Student: The target is a YqcC-like domain-containing protein from Pseudoalteromonas.

Target sequence: MSHAQYQAVYTLLKELEAVLRIAKLWQSESIEAEKLNSTAPFCCDVMTFEQWLQFVFIPKMSLMIEQGMALPANMSIAPMAEMSFATHPQYSQILSLLTKLDESLQKN

Starting minibinder: SLTKEEEIEKMLKNHVDFFIKQFKAKLEKYGKSMTIEEILETKKEMKDKMISNFNFDLEMYFLDRN

Here is the predicted structure of the unmutated complex.
Amino acid sequence: MSHAQYQAVYTLLKELEAVLRIAKLWQSESIEAEKLNSTAPFCCDVMTFEQWLQFVFIPKMSLMIEQGMALPANMSIAPMAEMSFATHPQYSQILSLLTKLDESLQKN
Amino acid sequence: SLTKEEEIEKMLKNHVDFFIKQFKAKLEKYGKSMTIEEILETKKEMKDKMISNFNFDLEMYFLDRN
């Protein structure tokens, strides 16, 4: 895993957080700890997609980068934006960032 | 309590069930305008994405336990 790839992904994660805050999709309240144990995709049984981004995806990807760990390959998170945010004013911006994240994590 | 293997099996089942639900929803919304070839291509694409997302969750499972 190259240093440049880590920096690119980390920058996109920071931009994603910023957009979620502007979009009013970033909550100040913590999430119940047992919800983090979900075995469903995107924890869809216990939280919203924006909560999964805030409490699961961003923190875990950031930790993996900070610890020099191999990042997951071939992620496909951008399609969830259509299901979750299609009518939101910031939909295009969120979709663009998630698409860039998916592309940055592709092998090739 | 569940064993490691049972937890991973449950995770896989949940990802497969999610894929089936999403594929059915896509056919309900767009299926009347799709050829059989388009339907099969869509199934393959969505299956590949499901596998990738399962791999993410599996890696997170081991990360949290190590």
């Amino acid at each position: 895993m190259s240093h440049a790839q880590y920096q690119a992904v980390y920058t996109l994660l920071k931009e994603l957080e910023a957009v979620l805050r502007i979009a009013k999709l970033w909550q100040s309240e913590s999430i119940e700890a047992e919800k983090l144990n979900s075995t469903a995709p995107f924890c869809c049984d216990v939280m919203t997609f924006e909560q999964w981004l805030q409490f699961v995806f961003i923190p875990k990807m950031s930790l993996m980068i900070e610890q020099g760990m191999a990042l997951p390959a071939n992620m496909s998170i951008a399609p969830m934006a259509e299901m979750s945010f299609a009518t939101h004013p910031q939909y295009s911006q969120i979709l663009s960032l998630l698409t860039k994240l998916d592309e940055s994590l592709q092998k090739n | 309590s569940l064993t490691k293997e049972e937890e991973i099996e449950k995770m896989l089942k949940n990802h497969v069930d999610f894929f089936i639900k999403q594929f059915k929803a896509k056919l309900e919304k767009y299926g009347k305008s799709m050829t059989i070839e388009e339907i099969l291509e869509t199934k393959k694409e969505m299956k590949d994405k499901m596998i990738s997302n399962f791999n993410f969750d599996l890696e997170m499972y081991f990360l949290d336990r190590n």

Tutor: Every structure here is predicted, and every binding outcome is inferred from those models, not measured.

Student: The first mutant changes the binder's glutamate 59 to glutamine and methionine 60 to leucine. Glu59 grazes target Pro72, while Met60 rests against target Lys60 and Met64. What happens?

Tutor: The pair is computed to be strongly favorable, and this mutant becomes the parent sequence. Gln59 meets target Met64 and Pro72 and hydrogen-bonds to the Ala70 backbone; Leu60 touches target Lys60 and adds a backbone hydrogen bond to it. Better fit and the new bonds may explain the gain, though neither mutation can be credited alone.

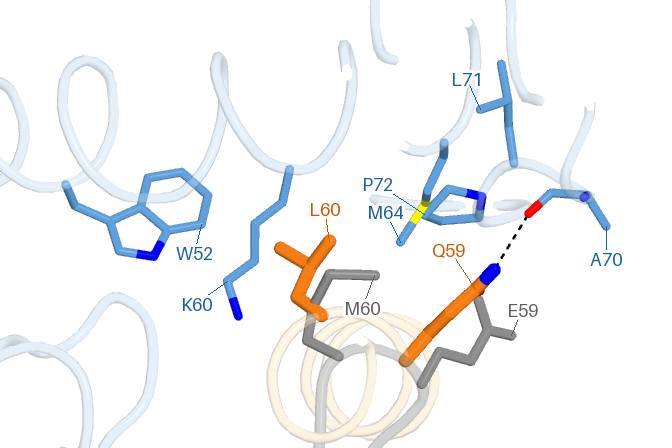
Glutamate 59 to glutamine and methionine 60 to leucine (old side chains gray, new orange), with target Lys60, Met64, Ala70 and Pro72 in blue. Throughout, dashed lines are the polar contacts of just the one model drawn; the discussion ignores those that don't recur across predictions.

Student: What about glutamine 22 to lysine with tyrosine 61 to threonine? Gln22 touches target Met83, and Tyr61 lies against target Asn37 and Thr39.

Tutor: That is computed to be strongly unfavorable, so the parent sequence stays. Lys22 still reaches Met83, but Thr61 has no stable contact. Losing the ring against the target loop may be costly, as may the added charge.

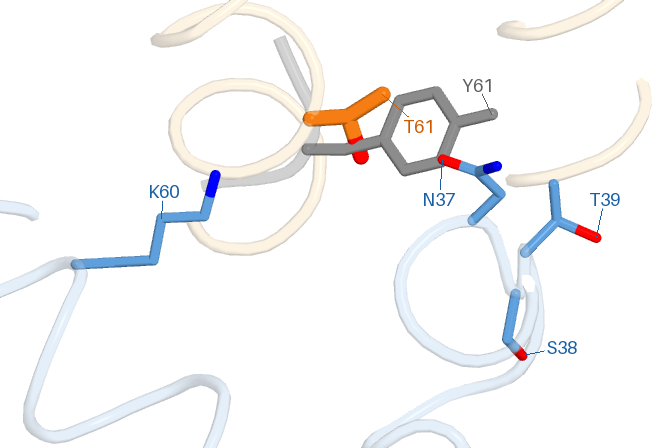
Tyrosine 61 to threonine, near target Asn37 and Thr39.

Student: In the binder's first helix, Asn14 hydrogen-bonds to target Thr39 and touches Ala40, while His15 meets target Pro41. Suppose we change asparagine 14 to tyrosine and histidine 15 to valine.

Tutor: The computed effect is very unfavorable. No reliable pose emerges, so I can only suggest that bulky tyrosine cannot reproduce asparagine's bonds to the side chain and backbone of Thr39.

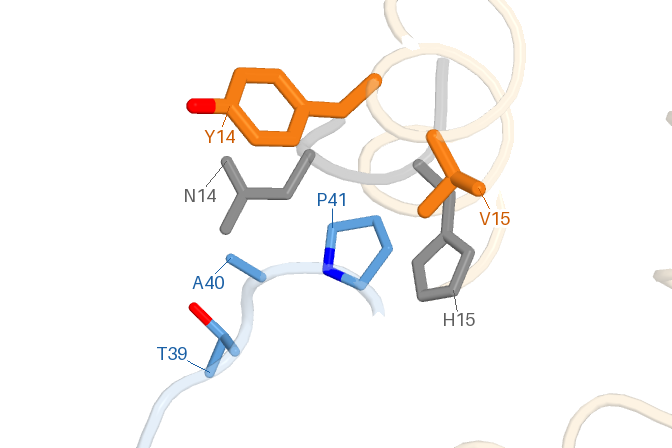
Asparagine 14 to tyrosine and histidine 15 to valine, overlaid on the parent's pose beside target Thr39, Ala40 and Pro41.

Student: And phenylalanine 18 to arginine alone? That ring sits against target Pro41 and Cys44.

Tutor: It is computed to be highly unfavorable, and the binder's placement becomes uncertain. This largely nonpolar patch probably suits an aromatic ring better than a flexible, charged side chain.

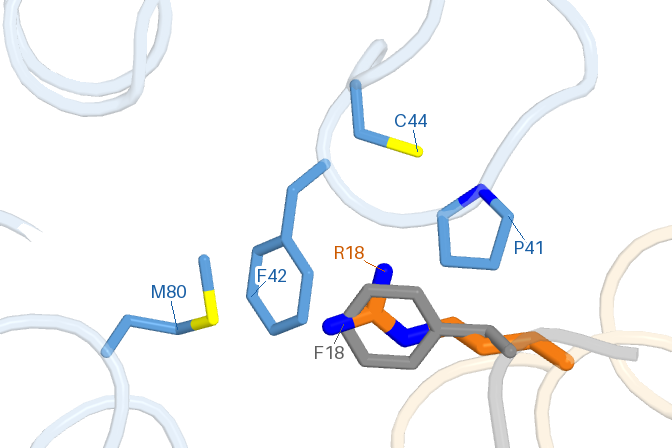
Phenylalanine 18 to arginine, near target Pro41, Phe42 and Cys44.

Student: In the binder's second helix, Phe56 contacts target Trp52, Phe57, Pro72, Met75 and Ile77. How does phenylalanine 56 to leucine fare?

Tutor: Leucine is computed to be favorable and joins the parent sequence. It keeps Trp52, Pro72 and Met75. Binder Asn53 and Asp57 now reach target Phe42, and binder Leu60 reaches target Phe57, suggesting that a smaller hydrophobic residue lets the helix settle better.

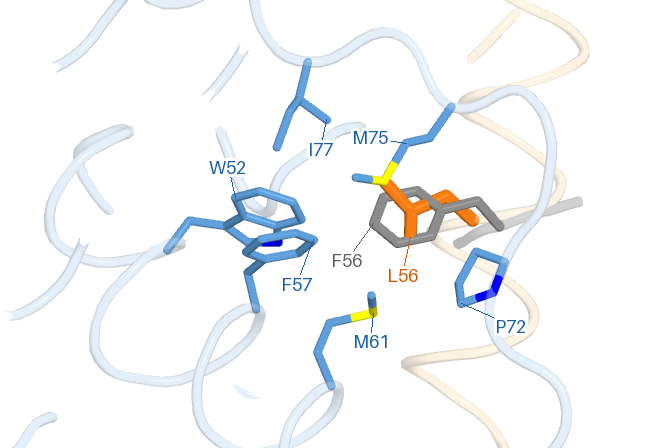
Phenylalanine 56 to leucine, among target Trp52, Phe57, Pro72 and Met75.

Student: Take glutamine 59 to leucine with leucine 60 to glutamine. Gln59 engages target Ala70 and Pro72; Leu60 lies against target Phe57 and Lys60.

Tutor: The swap is computed to be strongly unfavorable, with no dependable pose. Presumably the order matters: leucine cannot supply a side-chain hydrogen bond, and glutamine brings polarity to a hydrophobic contact.

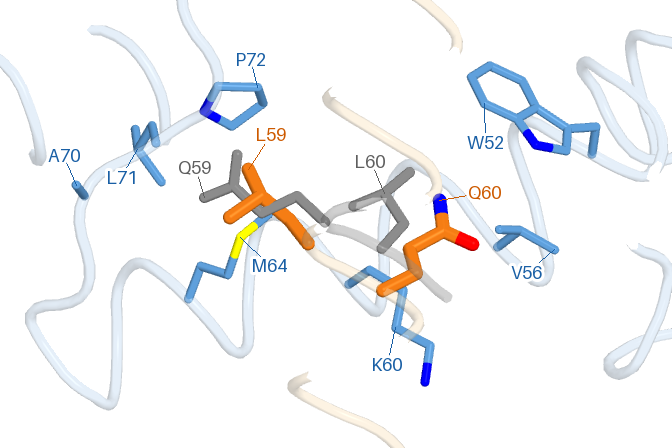
Glutamine 59 to leucine and leucine 60 to glutamine, near target Lys60, Ala70 and Pro72.

Student: What of glutamine 22 to methionine, beside target Met83, with glutamine 59 to glutamate, where the amide bonds to target Ala70?

Tutor: Together they are computed to be about neutral, and neither is kept. Met22 still touches Met83; Glu59 retains target Pro72 but loses the hydrogen bond. That bond may be dispensable, unless the two mutations offset each other.

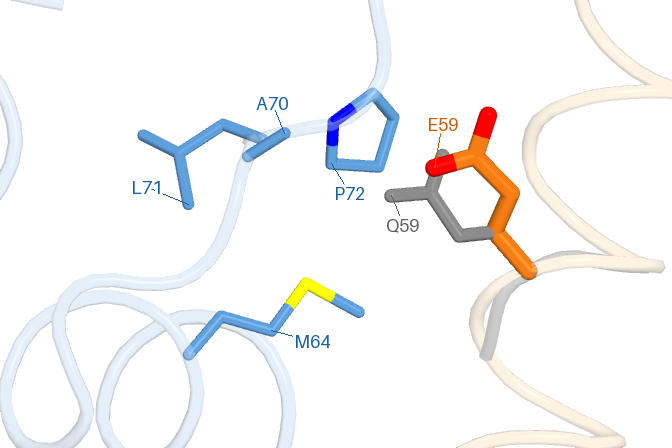
Glutamine 59 to glutamate, beside target Ala70 and Pro72.

Student: Binder Lys10 leans on target Thr39, and binder Asp57 hydrogen-bonds to the backbone of target Phe42. How about lysine 10 to serine and aspartate 57 to valine?

Tutor: This mutant is computed to be unfavorable. Ser10 hydrogen-bonds to Thr39, but Val57 only brushes Phe42, and binder Leu56 loses target Trp52. Valine's inability to replace aspartate's hydrogen bond is a plausible cause.

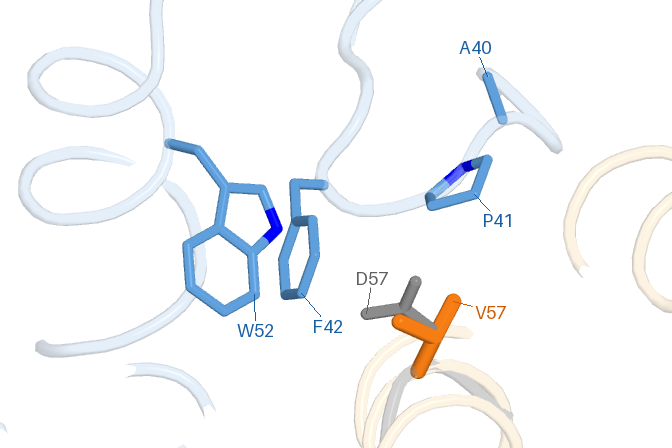
Aspartate 57 to valine, near target Phe42 and Trp52.

Student: Consider leucine 56 to threonine with leucine 60 to isoleucine. Leu56 touches target Trp52, Pro72 and Met75, and Leu60 touches target Phe57 and Lys60.

Tutor: The computed result is sharply unfavorable. Thr56 loses Trp52, Ile60 loses Phe57, and binder Asn53 and Asp57 part from target Phe42. Both replacements branch close to the backbone, which may shorten their reach and suit a helix less well.

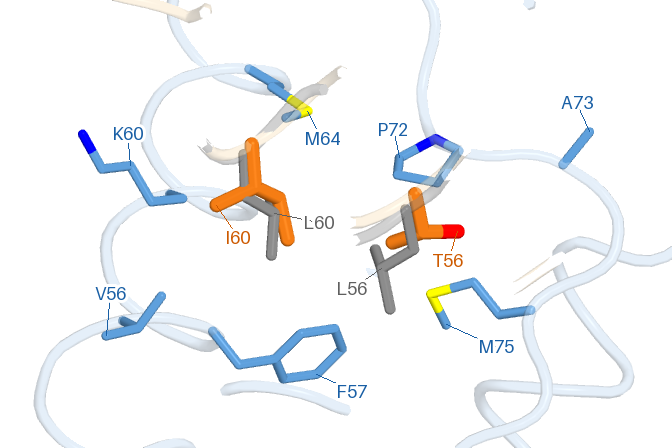
Leucine 56 to threonine and leucine 60 to isoleucine, near target Phe57, Lys60, Pro72 and Met75.

Student: And histidine 15 to leucine, at target Pro41, with leucine 60 to phenylalanine, at target Phe57 and Lys60?

Tutor: These are computed to be strongly unfavorable. Leu15 keeps Pro41, and Phe60 adds target Val56, Met61 and Met64. However, binder Asn53 and Asp57 lose target Phe42, and binder Leu56 loses target Met75, so the ring may displace its own helix.

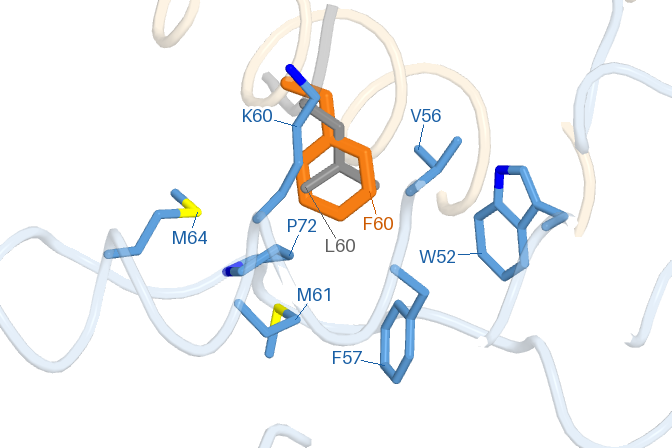
Leucine 60 to phenylalanine, among target Val56, Phe57, Lys60 and Met64.

Student: Binder Met11 touches target Thr39, while binder Asn53 contacts target Phe42 and hydrogen-bonds to the Ser76 backbone. What follows from methionine 11 to serine and asparagine 53 to glutamine?

Tutor: The combination is computed to be unfavorable. Ser11 keeps Thr39 and Gln53 keeps Phe42, but Ser76 is lost, as is binder Asn14's bond to the Thr39 backbone. The longer amide may overshoot its partner, though either mutation could be responsible.

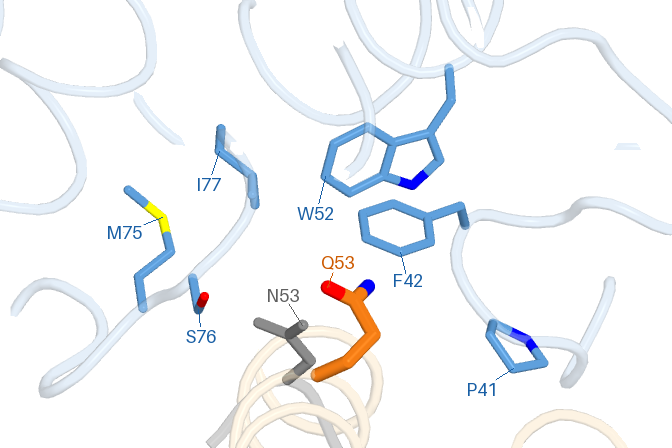
Asparagine 53 to glutamine, near target Phe42 and Ser76.

Student: How about methionine 11 to tyrosine with lysine 49 to leucine? The old residues touch target Thr39 and Ser76, respectively.

Tutor: They are computed to be very unfavorable. Tyr11 gains a hydrogen bond to the backbone of target Ser38, but Leu49 hardly reaches Ser76, and binder Ser52 and Asn53 lose packing against target Asn74 and Ser76. Loosening along that loop may outweigh the new bond.

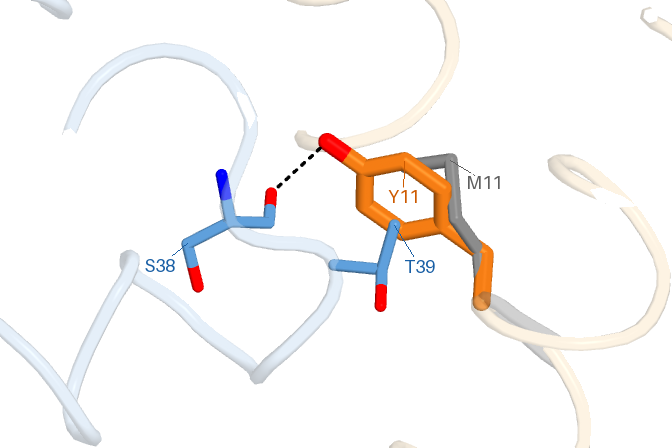
Methionine 11 to tyrosine, beside target Ser38 and Thr39.

Student: What does leucine 60 to tryptophan do alone, where leucine contacts target Phe57 and Lys60?

Tutor: Tryptophan is computed to be strongly unfavorable. It adds target Trp52, Val56 and Met61, yet binder Asn53 loses packing against target Phe42 and Ser76, and binder Lys10 leaves target Thr39. Extra bulk here seems to disturb the fit elsewhere.

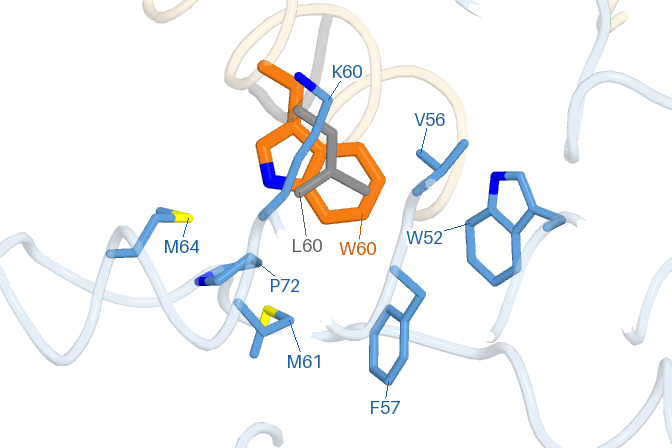
Leucine 60 to tryptophan, among target Trp52, Val56, Phe57 and Lys60.

Student: Binder Glu7 has no consistent partner, and binder Ser52 hydrogen-bonds to the backbone of target Asn74. What about glutamate 7 to isoleucine and serine 52 to lysine?

Tutor: Computed to be favorable, this pair enters the parent sequence. Ile7 just grazes target Thr39. Lys52 gives up the hydrogen bond but lies along target Asn74 and Met75. Its long hydrocarbon stem may help, though the two contributions cannot be separated.

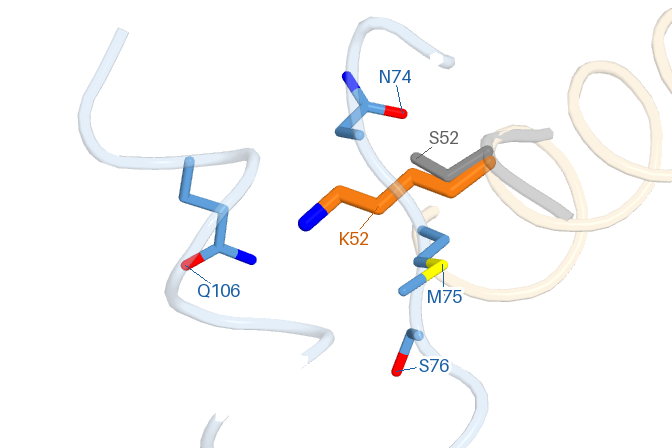
Serine 52 to lysine, beside target Asn74 and Met75.

Student: Then what about lysine 52 to tyrosine, at that contact with target Asn74 and Met75?

Tutor: It is computed to be roughly neutral, so lysine stays. Tyr52 touches only Asn74, suggesting that neither the positive charge nor this Met75 contact is essential.

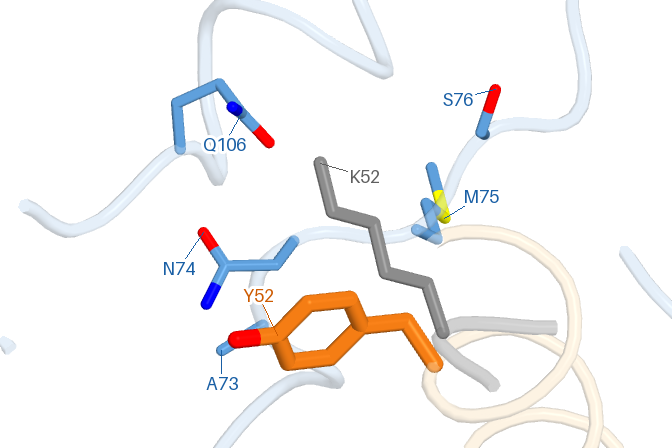
Lysine 52 to tyrosine, beside target Asn74 and Met75.

Student: And glutamine 22 to leucine with asparagine 53 to methionine? Gln22 meets target Met83; Asn53 engages target Phe42 and Ser76.

Tutor: The computed outcome is unfavorable. Leu22 keeps Met83 and Met53 keeps Phe42, but the hydrogen bond to Ser76 disappears. Glutamine at 53 also loses it, which points toward a preference for asparagine.

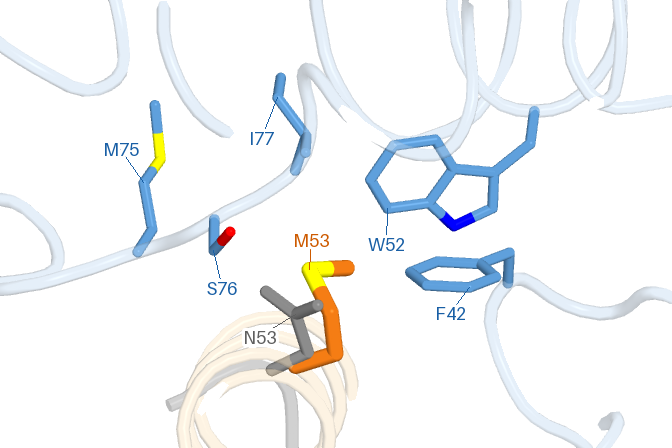
Asparagine 53 to methionine, near target Phe42 and Ser76.

Student: Which design is best overall, and what does this target want?

Tutor: The best predicted design is: SLTKEEIIEKMLKNHVDFFIKQFKAKLEKYGKSMTIEEILETKKEMKDKMIKNFNLDLQLYFLDRN

It carries Ile7, Lys52, Leu56, Gln59 and Leu60, and is computed to be far more favorable than the start.

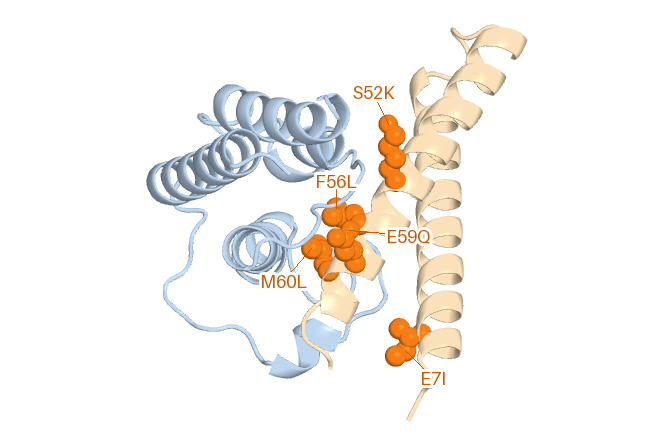
The final complex, with the target pale blue, the binder pale orange and side chains that differ from the start as orange spheres.

Tutor: The predictions favor leucines at binder positions 56 and 60, against the hydrophobic surface around target Trp52, Phe57 and Pro72, and an aromatic Phe18 against target Pro41. Around these, they favor short polar side chains that reach the target's loop backbones: binder Asn14 to Thr39, Asn53 to Ser76 and Asp57 to Phe42. Binder Tyr61 and Lys49 also look worth keeping, although the evidence for them and for the short polar residues comes from paired mutations.

Binder positions 22 and 52 appear more tolerant. The models argue against arginine at 18, aromatic bulk at 60, and probably polar or beta-branched residues at 56 and 60. Extra contacts at one position are no predicted gain when they unseat the rest of the interface.